Student: Which surface of the target does the binder cover?

Tutor: The target is an aspartyl protease family protein from Altererythrobacter, possibly just one domain of it. A 68-residue helical minibinder lies across a patch made mostly of loops. All structures and binding changes here are predicted, not measured.

Student: The target sequence is: MRSISGRREHRRILLPVSVFSSAHPTDLTHETFDGLLDTGATASWISSKVVNRLGFRSIGKKPVVVATEIRQRPAYVFRLGLMGDDQPPTALPIVFAETLGFEISQASGFDVLLGMDVLSETDFSMYRDGRWTLAFG

The starting binder is: SVEALVEALREQPGYGALNVAIATIRALRKRGRDAEARELYERMRDVFRDDPSLAERLTFAYERIMAQ

Structure prediction before any mutation:
Amino acid sequence: MRSISGRREHRRILLPVSVFSSAHPTDLTHETFDGLLDTGATASWISSKVVNRLGFRSIGKKPVVVATEIRQRPAYVFRLGLMGDDQPPTALPIVFAETLGFEISQASGFDVLLGMDVLSETDFSMYRDGRWTLAFG
Amino acid sequence: SVEALVEALREQPGYGALNVAIATIRALRKRGRDAEARELYERMRDVFRDDPSLAERLTFAYERIMAQ
């Protein structure tokens, strides 16, 4: 069991998120990006920066609900990971199940939208003094 | 490759290695690469041979994944 803890900043919960860059399941090459914890998102999404930096190719256009509309957008299949506090830099992150997600249209201060596809596999606590904890693995 | 992953996980045996092994077996199964999933399972059983708790958890997860 690993955890990440922090404090809310400007009413946002930001944390480091690992994104695995290889299509080969046994290749755990990854890079760390800033993530936004979002219990209101049903799936995790990635920014254009992540897509371009890791060389992701879309699997084609898929329907996605944006506000109250259904639009066809390029979709991506990828895996996310969470390292956790107090882990050596050589440790492998905890790997979550492969997800289907979309490119973030407007990202400010983060590159991964961490949604319920990952968060449902975690224990998340948030306190009124601004502390939060995320336990996983 | 399965071989490279097993060598990496052998250097850090424990719950983290178990998590990575299970996630990778599931990904290989989803892609229809069952032979590689089985090879990874068998090799990681050997890696965990001296830790029955990890070995049993690996087997339970593998059987559930392959039954799907």

Does V2I give the target a stronger predicted partner?

Tutor: No, an equivalent one. Val2, in the binder's first helix, only grazes the target's Thr26, and isoleucine does the same. The extra carbon finds no new contact, so we keep valine.

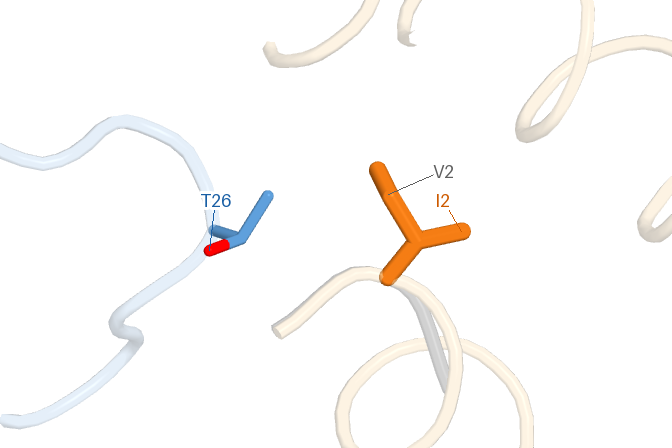
V2I near the target's Thr26, with the old side chain gray, the new one orange and target residues blue. The close-ups each come from a single predicted structure, whose polar contacts are dashed; some don't hold up in repeat predictions, and the text doesn't count them.

Student: A colleague expects N19Q to bind more poorly than the working design. Is that the prediction?

Tutor: Yes, it is modelled as weaker. Asn19, in the binder's second helix, rests against the target's Ile94 and hydrogen bonds to the backbone of Val95. With glutamine, no reliable binding arrangement emerges. The same amide on a longer arm may overshoot its partner.

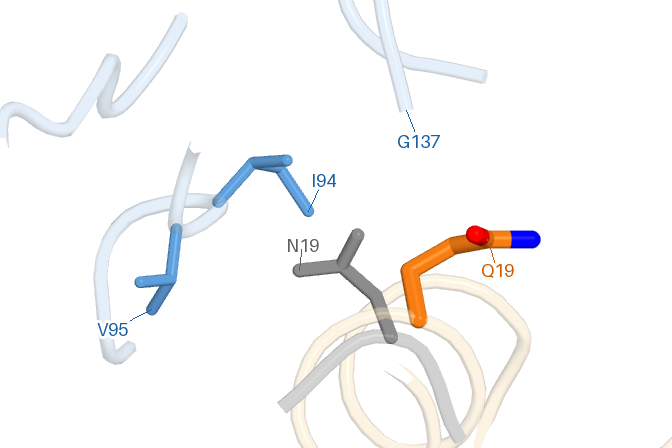
N19Q with the target's Ile94, Val95 and Gly137.

Student: Does S1M raise, lower or preserve predicted binding?

Tutor: It lowers it. The binder's first residue, Ser1, makes a backbone hydrogen bond with the target's Thr26, and with methionine the binder's placement becomes uncertain. A long, greasy side chain may suit this tip poorly, though the contacts do not show why.

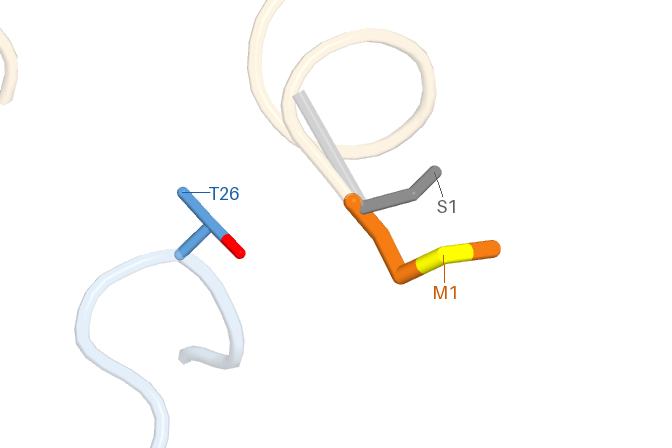
S1M beside the target's Thr26.

Student: If we make N19V, do we expect to lose affinity?

Tutor: Yes, computed affinity falls, and the complex is not dependably placed. Valine could offer the target's Ile94 a nonpolar surface, but its side chain cannot hydrogen bond to Val95. Together with glutamine, this suggests that both length and polarity matter.

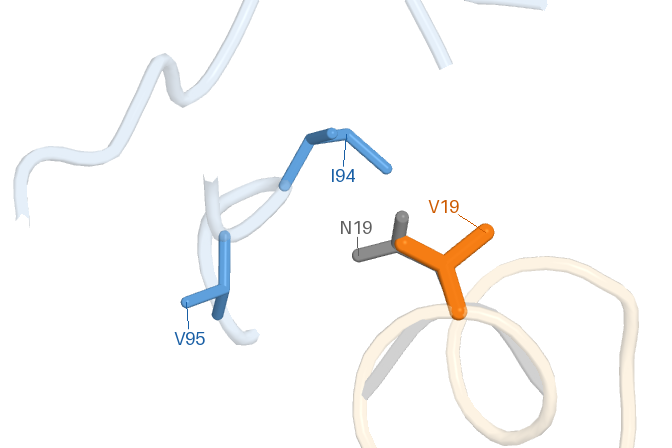
N19V laid onto the earlier design's pose, with the target's Ile94 and Val95.

Student: Compared with the working design, does G16A have improved predicted binding?

Tutor: Yes, greatly improved, and it becomes the working design. Gly16, in the second helix, hardly reaches the target's Arg2, whereas alanine's methyl group settles against Leu92. The binder's Gln12 also gains contact with Leu92. Its Val20 trades the target's Leu28 for Val95, and its Asn19 eases away from Ile94. The methyl probably fills a small gap, and alanine generally steadies a helix better than glycine.

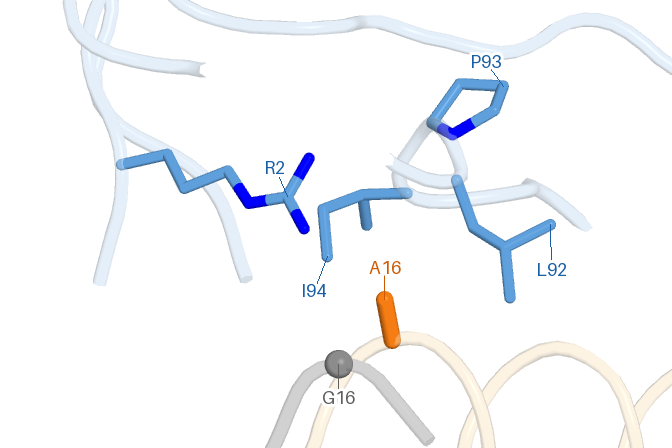
G16A with the target's Arg2, Leu92, Pro93 and Ile94.

Student: Is A8L expected to give the target a stronger partner?

Tutor: No, an equivalent one, so Ala8 stays. Leucine turns a glancing touch from the first helix into real contact with the target's Leu28. The binder's Asn19 regains Ile94, while its Val20 swaps Val95 for the target's Leu28. Added nonpolar contact does not automatically pay.

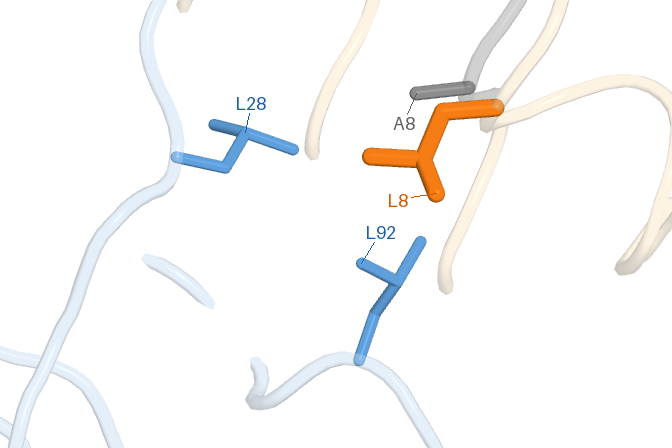
A8L with the target's Leu28 and Leu92.

Student: My colleague thinks A27G binds more poorly than the working design. Do the predictions agree?

Tutor: Yes, predicted binding is far weaker. Ala27, in the second helix, leans on the target's Pro25, and with glycine there is no trustworthy pose. Removing the methyl likely costs that contact and loosens the helix too.

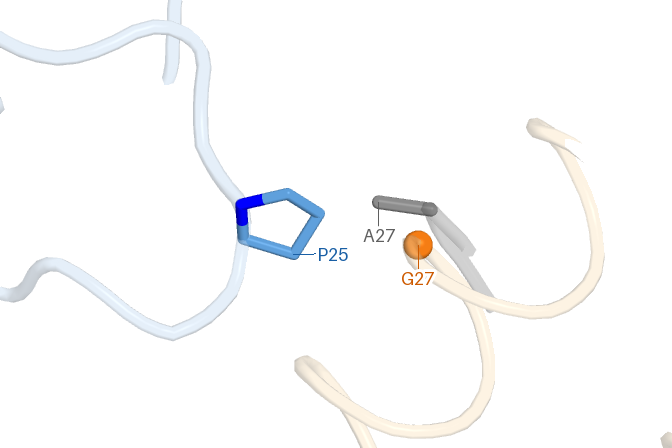
A27G beside the target's Pro25.

Student: Is N19E predicted to raise, lower or preserve binding?

Tutor: To lower it sharply. In this working design, Asn19 only brushes the target's Ile94 and Val95, yet glutamate leaves the binding arrangement unresolved. A longer, charged side chain may be hard to accommodate beside those nonpolar residues.

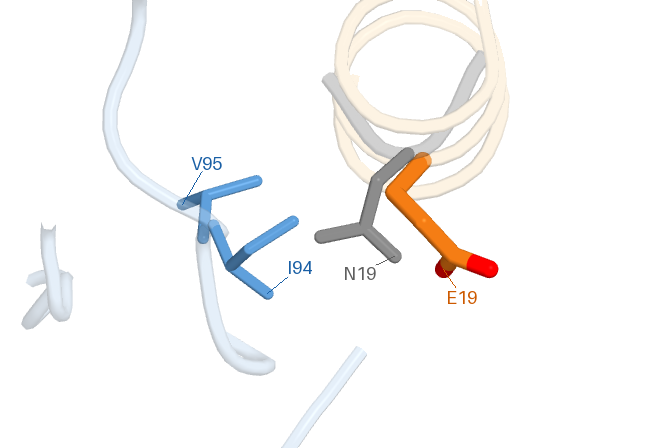
N19E with the target's Ile94 and Val95.

Student: Would Y15H cost us predicted affinity?

Tutor: No, modelled affinity is kept. Tyr15, in the second helix, lies against the target's last residue, Gly137, while the smaller histidine holds no consistent contact. That touch seems to contribute little in this design. With nothing gained, tyrosine stays.

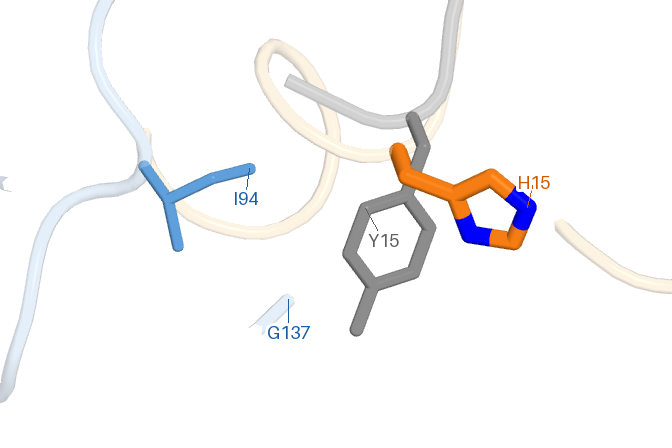
Y15H with the target's Ile94 and Gly137.

Student: Against the working design, does Q12L improve computed binding?

Tutor: No, it declines steeply. From a binder loop, Gln12 hydrogen bonds to the backbone of the target's Thr90 and Leu92 and nestles against Ala91 and Leu92. With leucine, the binder has no convincing placement. Leucine has similar bulk but no amide, so those bonds probably help anchor the loop.

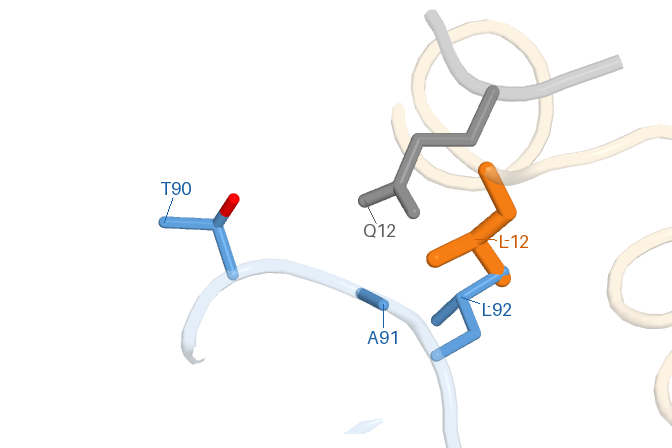
Q12L laid onto the earlier design's pose, with the target's Thr90, Ala91 and Leu92.

Student: Does L28Q make a stronger predicted partner for the target?

Tutor: No, a much weaker one. The binder's Leu28, in the second helix, presses against the target's Pro25, and glutamine yields no dependable complex. A proline ring offers mainly nonpolar surface, which plausibly suits leucine better than a polar amide.

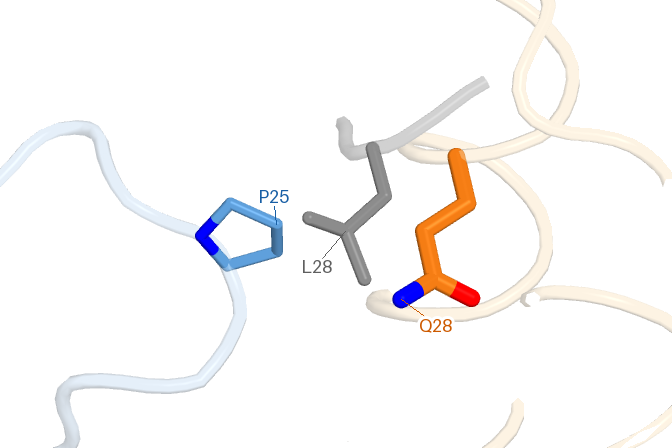
L28Q beside the target's Pro25.

Student: Is R31K predicted to bind more poorly than the working design, as my colleague supposes?

Tutor: Yes, it is computed to be weaker. Arg31, late in the second helix, touches the target's Pro25 and forms a salt bridge with Glu98. Lysine keeps both, and the binder's Val20 even regains the target's Leu28. The contacts do not explain the decline.

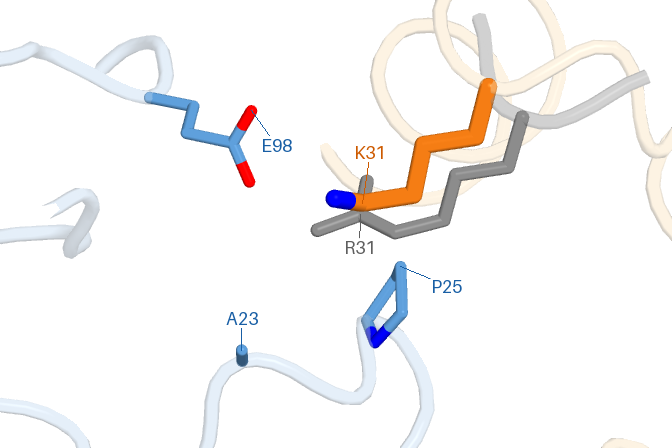
R31K with the target's Ala23, Pro25 and Glu98.

Student: Does A27L raise, lower or preserve modelled binding?

Tutor: It raises it, and joins G16A in the working design. Alanine reaches only the target's Pro25, while leucine also reaches Arg79 and Glu98, whose side chains have nonpolar stretches behind their charged tips. The binder's Asn19 recovers Ile94, though its Val20 loses Val95 and its Arg31 loses Pro25. Given the glycine result, this position appears to reward nonpolar bulk.

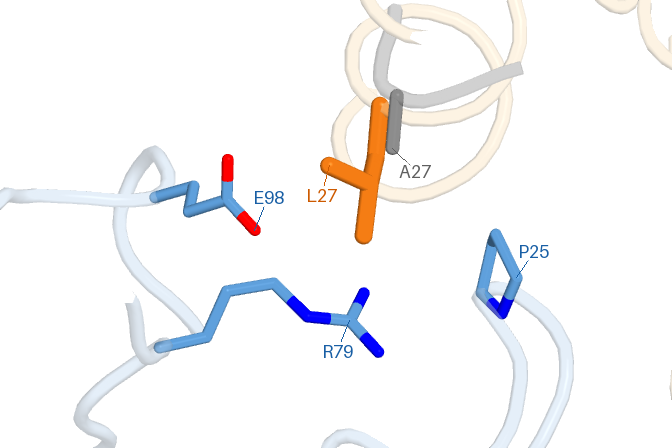
A27L with the target's Pro25, Arg79 and Glu98.

Student: If we make A23E, does predicted affinity fall?

Tutor: No, we are predicted to gain it, so this edit is carried forward too. The binder's Ala23, in the second helix, touches the target's Val95, and glutamate extends that contact to Ala97. No salt bridge appears, so the benefit may come from the side chain's reach, with its charge perhaps left in water.

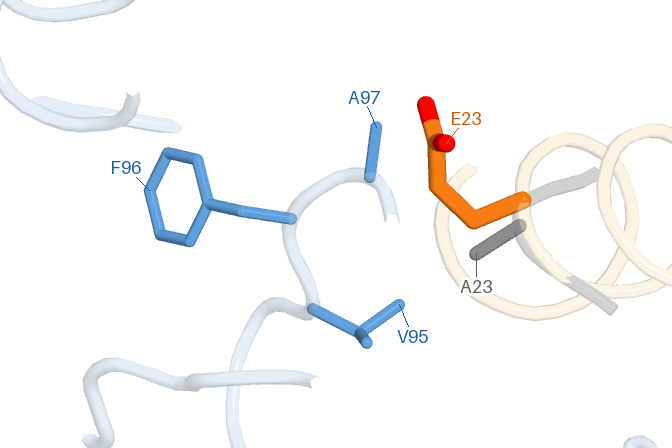
A23E with the target's Val95, Phe96 and Ala97.

Student: Does E23H improve predicted binding over that working design?

Tutor: No, it declines greatly. Histidine keeps the target's Val95 and Ala97, adds Phe96 and hydrogen bonds to the Val95 backbone. But the binder shifts, and its Tyr15, which in the working design lies against the target's Arg2 and hydrogen bonds to it, loses both interactions. The rigid ring may fit only by displacing the binder, unlike flexible glutamate.

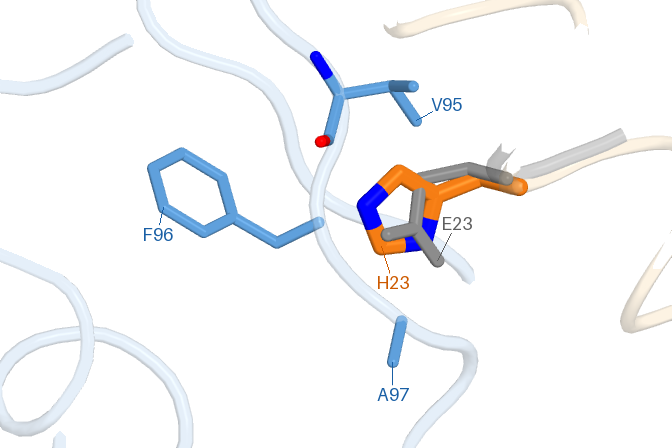
E23H with the target's Val95, Phe96 and Ala97.

Student: In the present working design, does N19E give the target a stronger predicted partner?

Tutor: No, a far weaker one again. Here Asn19 contacts the target's Ile94 and bonds to the Val95 backbone, while glutamate merely skims both. The binder's Tyr15 also loses Arg2 and Ile94. Glutamate normally cannot donate a side-chain hydrogen bond, which may add to the problem of its length.

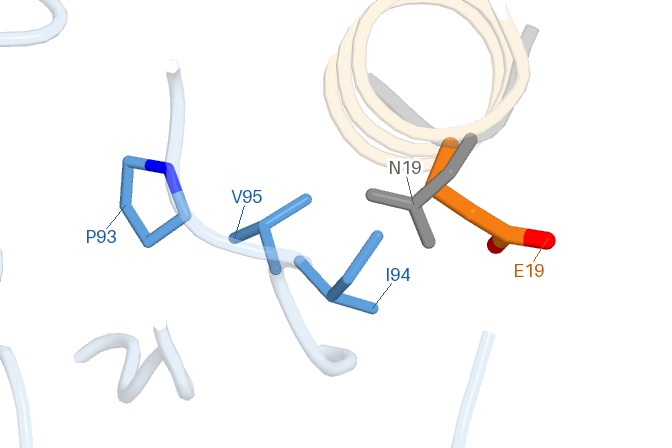
N19E with the target's Pro93, Ile94 and Val95.

Student: My colleague suspects L5S binds more poorly than the working design. What is predicted?

Tutor: Weaker binding, as your colleague suspects. Leu5, in the first helix, covers the target's Thr26 and Leu28. Serine instead hydrogen bonds to the Thr26 backbone, and the binder's own Leu28 picks up contact with Thr26. Those gains apparently cannot replace the lost nonpolar cover.

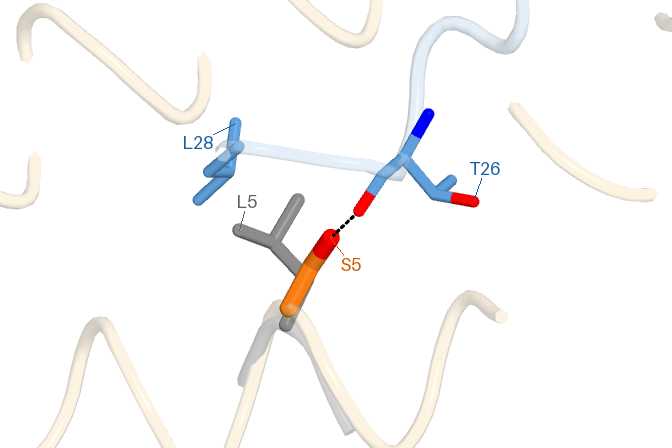
L5S with the target's Thr26 and Leu28.

Student: Is L27E expected to raise, lower or preserve binding?

Tutor: To lower it severely. Glutamate still touches the target's Pro25 and Glu98, but loses Arg79 and brings its negative charge close to that of Glu98. The binder's Tyr15 trades Arg2 for Gly137, its Asn19 loses Ile94, and its Arg31 regains Pro25. Charge repulsion is a likely cause, and it would explain why glutamate suits position 23 but not 27.

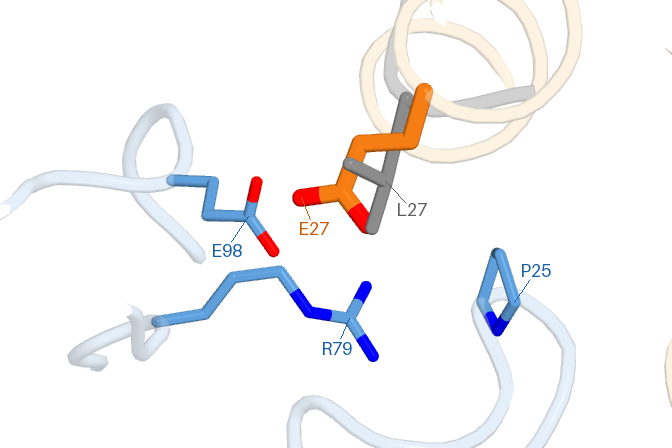
L27E with the target's Pro25, Arg79 and Glu98.

Student: With L9Y, do we lose computed affinity?

Tutor: Yes, predicted affinity falls a long way. Leu9, in the first helix, scarcely meets the target's Leu92. Tyrosine contacts Lys62 and Pro63 instead and hydrogen bonds to the Pro63 backbone, with the binder in a shifted pose. The binder's Gln12 loses its hold on Leu92, and its Tyr15 loses the bond to Arg2. The large ring seems to gain new contacts at the expense of established ones.

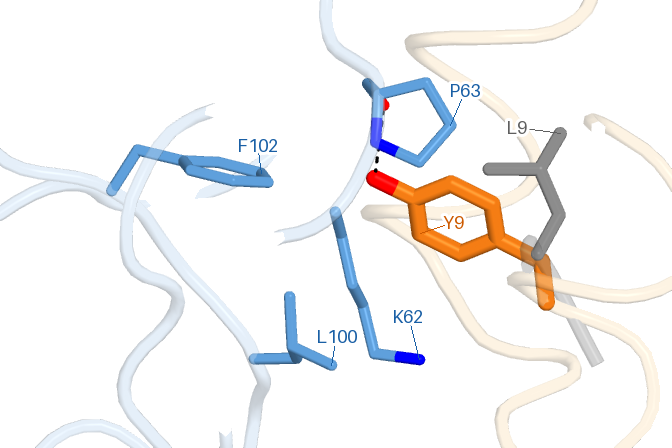
L9Y with the old binder laid onto the new pose, showing the target's Lys62, Pro63, Leu100 and Phe102.

Student: Which design is best overall?

Tutor: The one carrying G16A+A23E+A27L. It is predicted to bind far better than the starting design, with a confidently modelled interface. Its sequence is: SVEALVEALREQPGYAALNVAIETIRLLRKRGRDAEARELYERMRDVFRDDPSLAERLTFAYERIMAQ

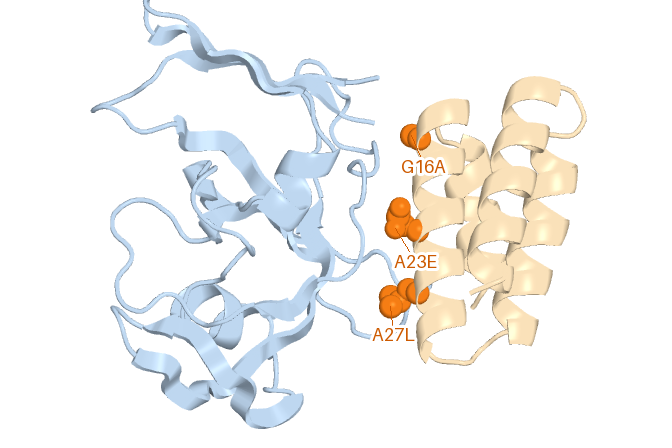
The whole final complex, with the target pale blue, the binder pale orange and the side chains that differ from the start as orange spheres.

Student: What does this target want from a binder?

Tutor: The predictions favor nonpolar cover for the target's Pro25, Thr26 and Leu28, supplied by leucines at binder positions 5, 27 and 28. Along the target's stretch from Leu92 to Ala97, they favor a small alanine at binder position 16, a flexible glutamate at 23, and backbone hydrogen bonds from Gln12 and Asn19. Near the target's Glu98 they favor positive charge, with arginine preferred to lysine at 31 and the binder's unedited Lys30 also forming a salt bridge in the final design. Serine is preferred to methionine at position 1, while the edits at 2, 8 and 15 make little difference.

They disfavor glycine at 16 or 27, negative charge beside the target's Glu98, and polar replacements for the contacting leucines. They also disfavor swapping Gln12 for leucine, any of the replacements tried for Asn19, and rings at 9 or 23, which make new contacts but move the binder out of position.